Side-chain preferences of a nanobody modelled against phenylacetic acid degradation protein B

The target, phenylacetic acid degradation protein B from Bacillales, has the sequence: MNTKKKSLCVYDVFTRIKRGDDLVHIGSVEAETEELAKVYASFTYDEEKWVEMLVVKRDQIYWIRKPEALLEKEEA

The starting binder, a nanobody (VHH), has the sequence: EVQLVESGGRLVRTGGSLRLSCAASGLTSSRYLLSWFRQAPGKEREVVADINMARGITWHADFVKGRFTISRDNAKNTVYLQMNSLKPEDTAVYYCARLYREDGRPAIHWGQGTQVTVSS

In silico complex, binder last:
């Protein structure tokens, strides 16, 4: 059996900085699995005591309306 | 050279308890996270619990909440996973993992794993 390769996926990281704030996109991590993405995000963004943190696999995000700059970059 | 030495995996009965240890050596920074993952045959590795070694912040996966507890010994750079009320579904290879920053990016170093088998 050949060794399986796992591809890296991009996960976007969202947090609440303070109670009462909206969720804010603070960055992303690359990970082979959702489980790794959780740990990478928690470790990468550990300077603040966030009240909430979550990750979303980028290809599971369905834009209704994108900023124009991002739309142009995605064509590449 | 970073080394992670896991120990404590054994055969235990349902309802039993077990304590896993992970000793980390060769570390050049205090900014890292130690984590327990597990992998049952045919399944993906899943995070069980972790602890931020610099800040002391812990968390546990929902499927082990109330049964497993991660803790640390600050003097030894060692973390423990206390596993209580064990079930056959907890049977897996348990891996210690170290997350650290390499050039500002997250990186991971895996231990070799320790087998936990829970019999009925």
């Amino acid at each position: 059996m050949n060794t399986k390769k796992k591809s890296l996926c991009v996960y976007d990281v969202f947090t609440r900085i303070k109670r009462g704030d909206d969720l804010v996109h603070i960055g992303s991590v690359e990970a082979e699995t959702e489980e790794l993405a959780k740990v990478y995000a928690s470790f990468t963004y550990d300077e603040e005591k966030w009240v909430e943190m979550l990750v979303v696999k980028r290809d599971q995000i369905y834009w209704i309306r994108k900023p124009e700059a991002l739309l142009e970059k995605e064509e590449a | 050279e970073v080394q992670l030495v896991e120990s404590g995996g054994r055969l235990v009965r349902t309802g039993g308890s077990l304590r896993l240890s992970c000793a980390a050596s060769g570390l050049t920074s205090s900014r890292y996270l130690l984590s327990w993952f597990r992998q049952a045959p045919g399944k993906e590795r899943e995070v069980v619990a972790d602890i931020n070694m610099a800040r002391g912040i812990t968390w546990h996966a929902d499927f082990v909440k109330g049964r497993f507890t991660i803790s640390r010994d600050n003097a030894k750079n060692t973390v423990y996973l206390q596993m209580n009320s064990l079930k056959p579904e907890d049977t897996a290879v348990y891996y210690c993992a170290r997350l650290y920053r390499e050039d500002g990016r997250p990186a991971i170093h895996w231990g070799q794993g320790t087998q936990v088998t829970v019999s009925s």

The site is a helical stretch of the target, where Leu36, Val39, Tyr40 and Phe43 form a hydrophobic face between two acidic residues, Glu35 and, in the following loop, Asp46. The nanobody meets it with its three binding loops (CDR1 to CDR3) and part of its framework. Residues are numbered sequentially along each chain, without an antibody scheme. All structures and binding outcomes here are computed predictions, and none has been measured.

The first variant puts alanine in place of Ile108, a CDR3 residue that rests against the target's Tyr40. The swap is predicted to diminish binding sharply, so the starting design remains the current lead. No reliable bound arrangement emerges, perhaps because a lone methyl group leaves the tyrosine poorly covered.

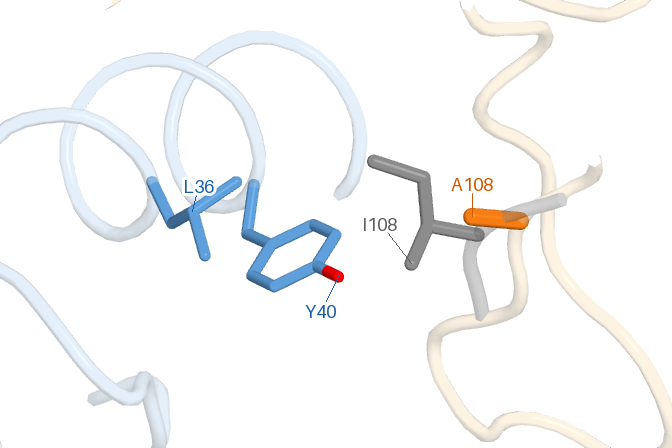
Alanine (orange) in place of the binder's Ile108 (gray), with target residues Leu36 and Tyr40 in blue. Each close-up shows one of several predicted models, with close polar atoms joined by dashes; the text counts only contacts that most of the models share.

Also in CDR3, aspartate goes in place of Leu99, which lies against the target's Val39, Tyr40 and Phe43. The modelled interface deteriorates severely. This variant cannot be placed on the target with confidence, and the likely cause is the cost of burying a carboxylate among hydrophobic side chains.

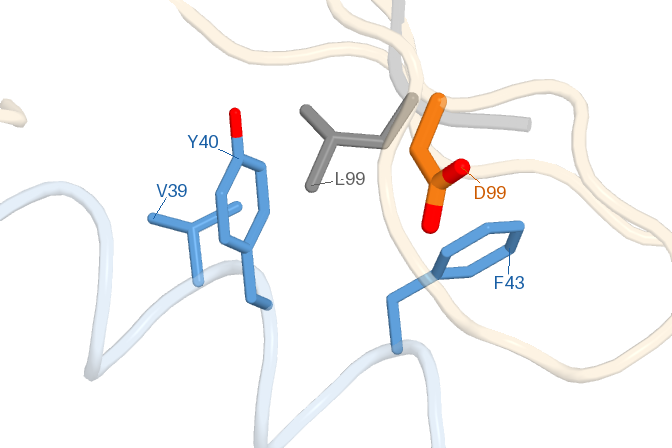
Aspartate in place of Leu99, laid onto the earlier design's pose, with target Val39, Tyr40 and Phe43.

In CDR1, lysine in place of Ser30 alters a residue with no steady target contact. Predicted binding is improved, and this variant becomes the current lead. The lysine finds no lasting partner either, but Arg55 in CDR2 gains a hydrogen bond to the backbone of the target's Asp46. The benefit may be indirect, through loop positioning or attraction to the site's acidic edge.

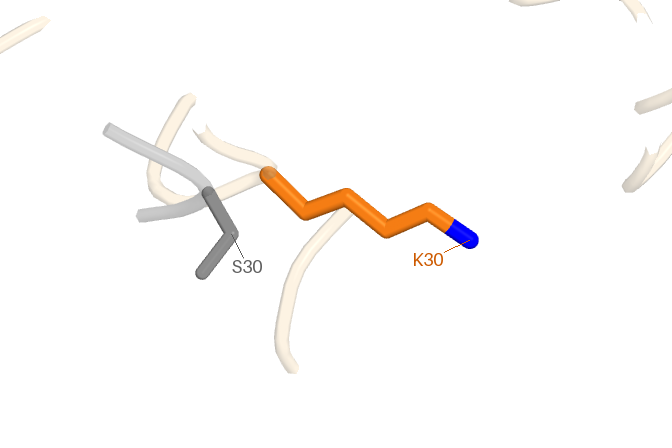
Lysine in place of Ser30, with no target residue close enough to draw.

The next variant carries isoleucine in place of Leu99, the residue seated on the target's Val39, Tyr40 and Phe43. This is predicted to boost binding, and Ile99 joins Lys30 in the current lead. Isoleucine keeps the same partners, while the binder's Arg101 loses its packing against target Phe43. Branching nearer the backbone may fit this surface better, although the contacts alone do not explain the gain.

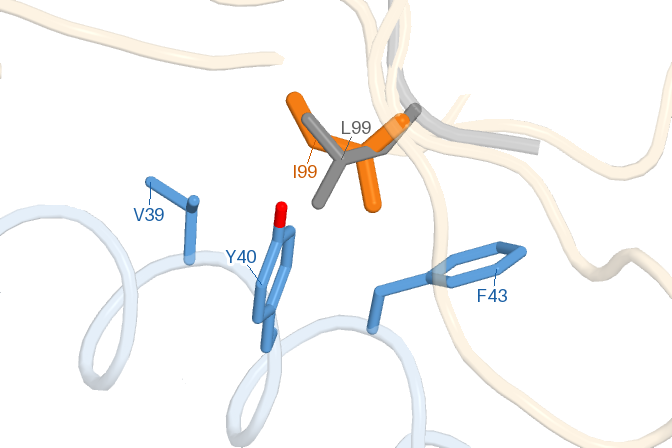
Isoleucine in place of Leu99, with target Val39, Tyr40 and Phe43.

Histidine in place of Arg31 changes a CDR1 residue that only grazes the target's Phe43. Predicted binding is essentially unchanged, and the arginine stays. Histidine makes the same marginal contact, which suggests that the current lead depends little on this side chain.

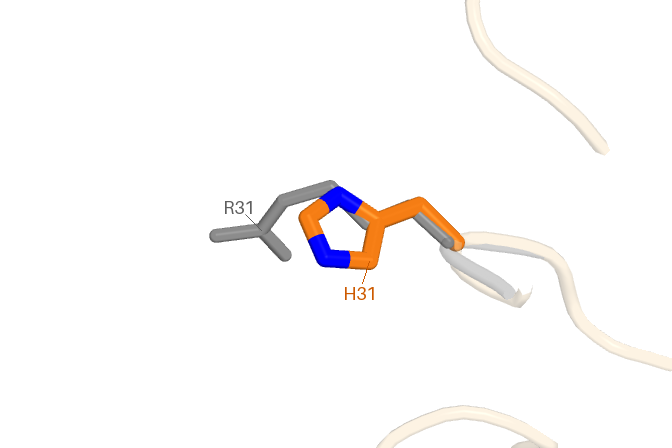
Histidine in place of Arg31, with no target residue near enough to show.

In CDR3, methionine goes in place of Ala107, which brushes the target's Tyr40. The modelled interface holds steady, and the swap is not kept. Methionine engages the tyrosine no further, so its extra length probably points away from the site. The binder's Arg101 regains its packing against target Phe43, without evident benefit.

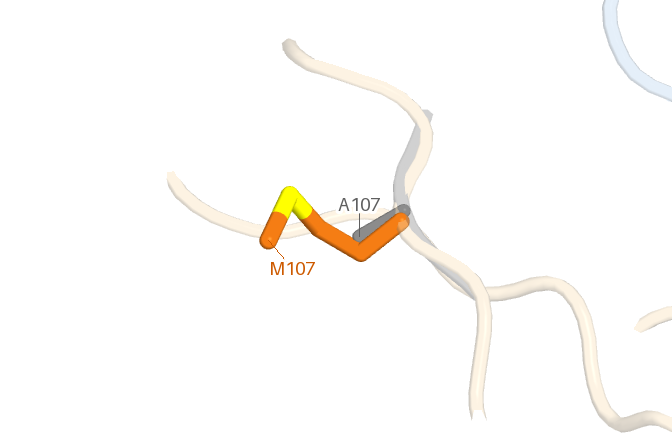
Methionine in place of Ala107, with no target residue within drawing range.

Tryptophan is then tried in place of Ile108, which in the current lead lightly touches the target's Leu36 and Tyr40. Predicted binding is greatly reduced, and isoleucine is retained. The indole lies against target Glu32 and Tyr40, while a salt bridge between the binder's Glu44 and the target's Lys6 disappears. Since alanine also fares poorly here, the position seems to suit a medium-sized side chain, with a bulky ring perhaps shifting the whole binder.

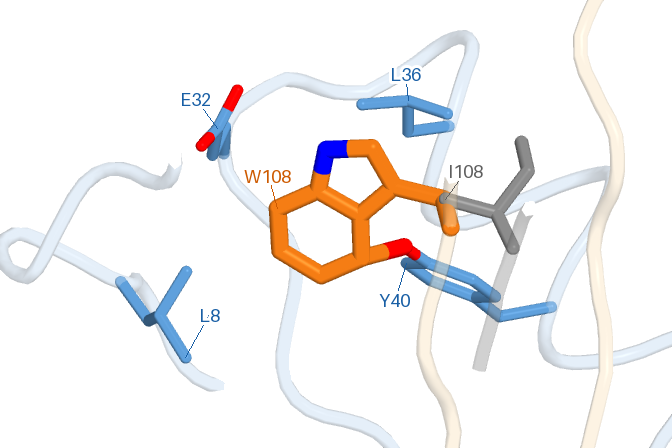
Tryptophan in place of Ile108, with target Leu8, Glu32, Leu36 and Tyr40.

Alanine in place of Tyr100 removes a CDR3 ring at a position that skims the target's Phe43. Predicted binding stays about level, and the current lead stands. Alanine retains the faint contact, and the binder's Arg31 now packs against target Phe43 and hydrogen-bonds to the backbone of Phe43 and Thr44. The salt bridge from binder Glu44 to target Lys6 is again lost, so its loss alone is unlikely to explain the tryptophan result.

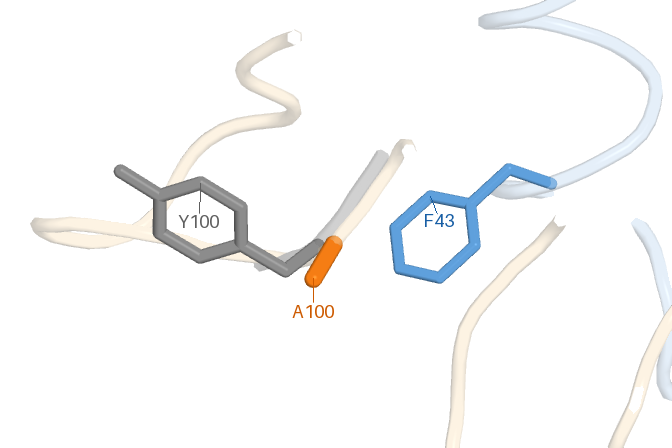
Alanine in place of Tyr100, with target Phe43.

At the end of CDR1, leucine goes in place of Ser35, which scarcely reaches the target's Val39. The modelled interface deteriorates markedly, and serine stays. Leucine presses against Val39, but the binder's Leu33 loses its own contact with that valine, while binder Arg101 gains packing on target Phe43. The larger side chain probably crowds an already filled part of the interface.

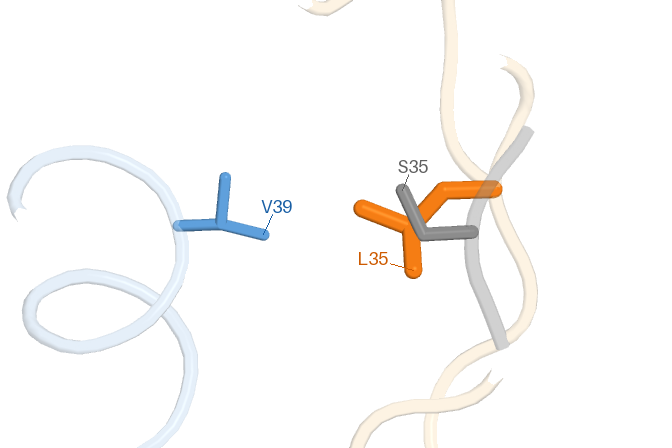
Leucine in place of Ser35, with target Val39.

Another variant has asparagine in place of Pro106, a CDR3 residue lying against the target's Tyr40. There is no appreciable change in predicted binding, and proline is kept. Asparagine preserves the tyrosine contact and hydrogen-bonds to target Thr44, as does the binder's Arg101, which also packs against target Phe43. These bonds may only repay the cost of stripping water from the polar groups.

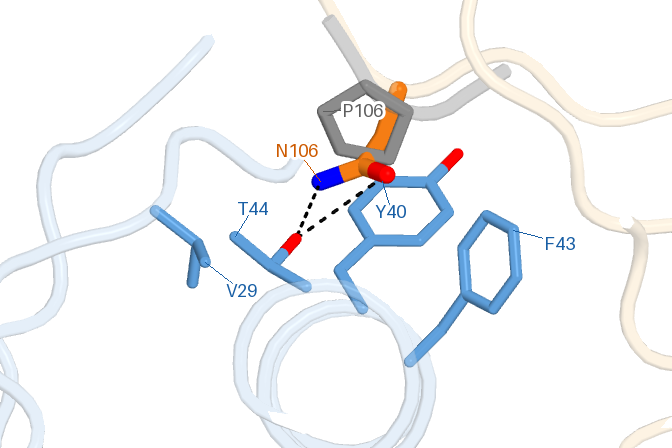
Asparagine in place of Pro106, with target Val29, Tyr40, Phe43 and Thr44.

Proline in place of Leu33 alters a CDR1 residue that covers the target's Val39 and Phe43. The swap is predicted to diminish binding and is set aside. Proline reaches only Phe43, although the binder's Tyr32 now meets that ring too and its Trp59 gains contact with target Lys38 and Val39. These additions apparently fail to offset proline's shorter reach or its constraint on the backbone.

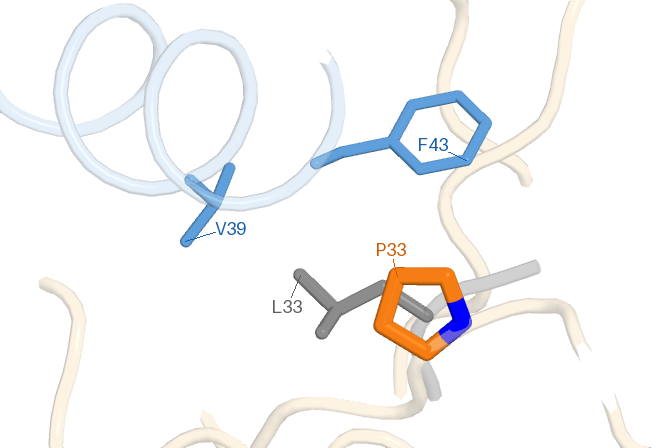
Proline in place of Leu33, with target Val39 and Phe43.

Histidine is next put in place of Leu33, again starting from contacts with the target's Val39 and Phe43. The modelled interface improves, and His33 enters the current lead. Histidine gives up the valine but packs against target Phe43 and Asp46, hydrogen-bonding to the latter. The binder's Arg31 also gains a salt bridge to that aspartate, packs against Phe43 and bonds to its backbone. A polar ring plausibly suits this boundary between aromatic and acidic surface.

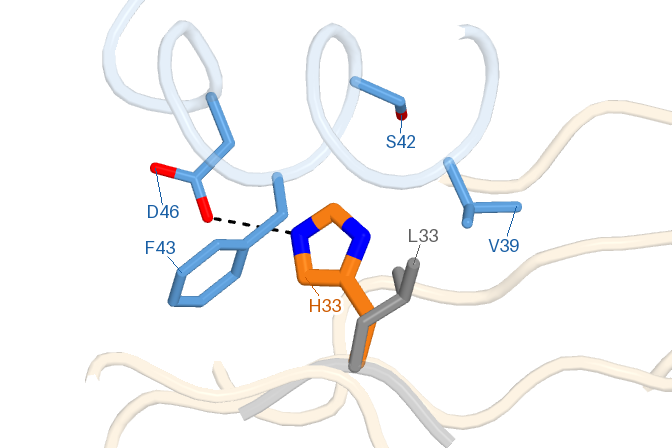
Histidine in place of Leu33, with target Val39, Ser42, Phe43 and Asp46.

Phenylalanine in place of His33 exchanges the ring that touches the target's Phe43 and bonds to its Asp46. Predicted binding is reduced, so histidine remains. Phenylalanine contacts target Ser42, Phe43 and Asp46 but cannot supply the hydrogen bond. The binder's Val47 and Trp59 also lose contact with target Lys38, and its Arg55 loses a bond to the backbone of target Glu47. Histidine's polarity therefore seems to matter beyond its flat shape.

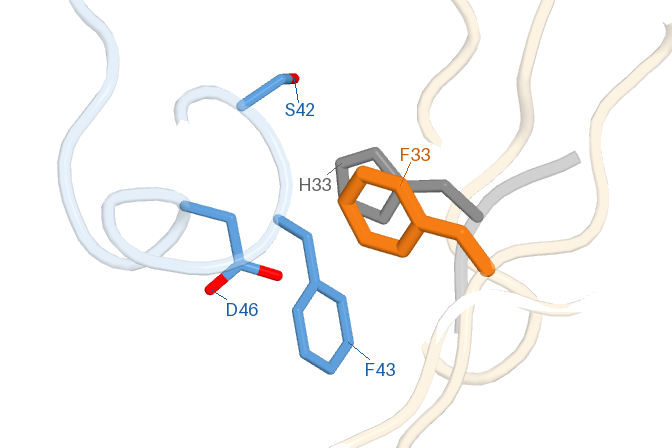
Phenylalanine in place of His33, with target Ser42, Phe43 and Asp46.

Glycine in place of Ala107 trims a residue at the fringe of the target's Tyr40. The modelled interface is about as good as before, and alanine is retained. Glycine keeps the glancing contact, though the binder's Ile108 loses its packing against target Leu36. Together with the methionine variant, this suggests that size matters little here.

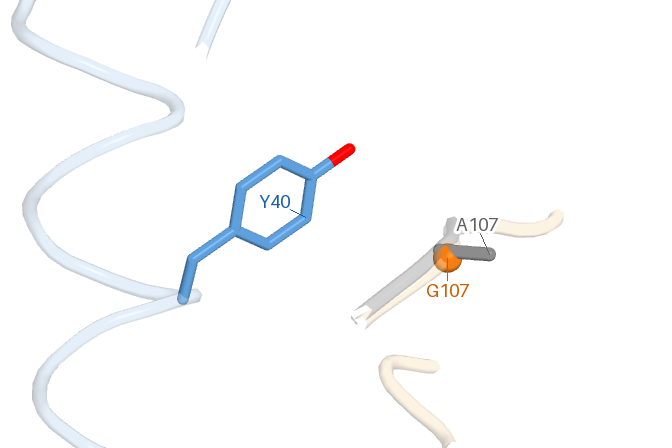
Glycine in place of Ala107, with target Tyr40.

Isoleucine goes in place of Pro106, which now rests on the target's Tyr40 and Phe43. Predicted binding is much the same, leaving the current lead as it is. Isoleucine meets both rings, while binder Ile108 again slips from target Leu36. With asparagine also tolerated, proline's rigidity appears dispensable.

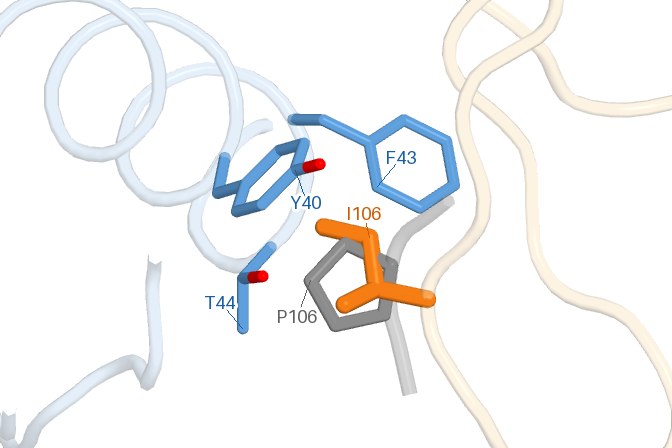
Isoleucine in place of Pro106, with target Tyr40, Phe43 and Thr44.

Valine in place of Ile99 shortens the side chain that sits on the target's Val39, Tyr40 and Phe43. The swap leaves predicted binding effectively unchanged and is not carried forward. Valine reaches the same residues, consistent with a preference for a hydrophobic side chain branched at the beta carbon.

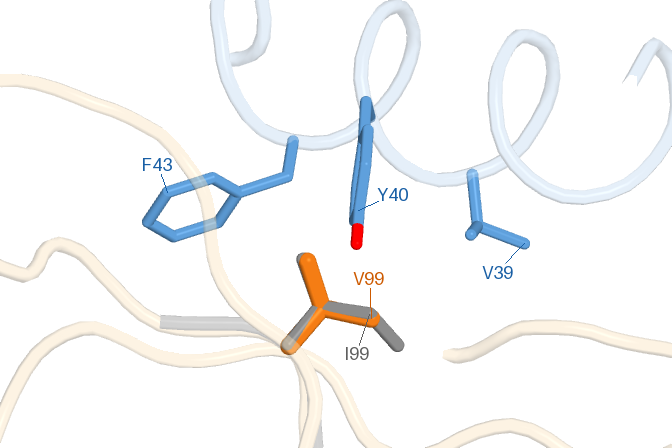
Valine in place of Ile99, with target Val39, Tyr40 and Phe43.

The best design overall carries lysine in place of Ser30, histidine in place of Leu33 and isoleucine in place of Leu99. Its interface is modelled with confidence, and its predicted binding is greatly improved over the start.

Its sequence is: EVQLVESGGRLVRTGGSLRLSCAASGLTSKRYHLSWFRQAPGKEREVVADINMARGITWHADFVKGRFTISRDNAKNTVYLQMNSLKPEDTAVYYCARIYREDGRPAIHWGQGTQVTVSS

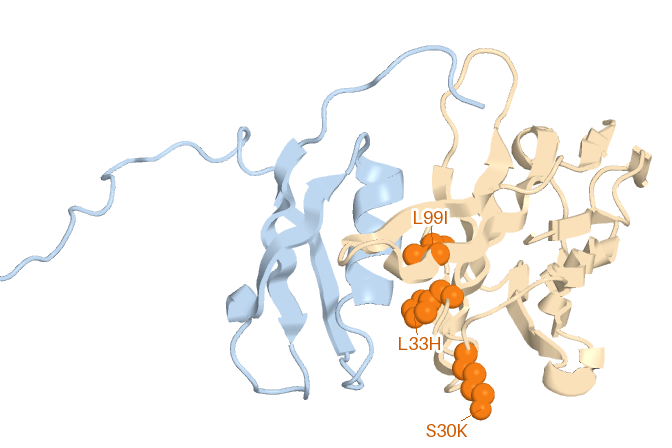
The final complex, with the target pale blue, the binder pale orange and side chains that differ from the start as orange spheres.

Against this target, the predictions favor a hydrophobic core with a polar rim. Binder position 99 suits isoleucine or valine against the target's Val39, Tyr40 and Phe43, and position 108 suits a medium aliphatic side chain against target Leu36 and Tyr40. The binder's Phe37, Val47, Trp59 and Trp110 cover more of the helix, though no variant tests them. At the rim, histidine is favored at binder position 33, where it joins Arg31, Asn52 and Arg55 around the target's Asp46, and lysine is preferred to serine at position 30 despite lacking a steady contact.

Binder positions 31, 100, 106 and 107 tolerate the swaps tried, although position 31 is varied only before Arg31 forms its salt bridge. The predictions disfavor a negative charge at 99, a very small or very large side chain at 108, added bulk at 35, and proline or phenylalanine at 33.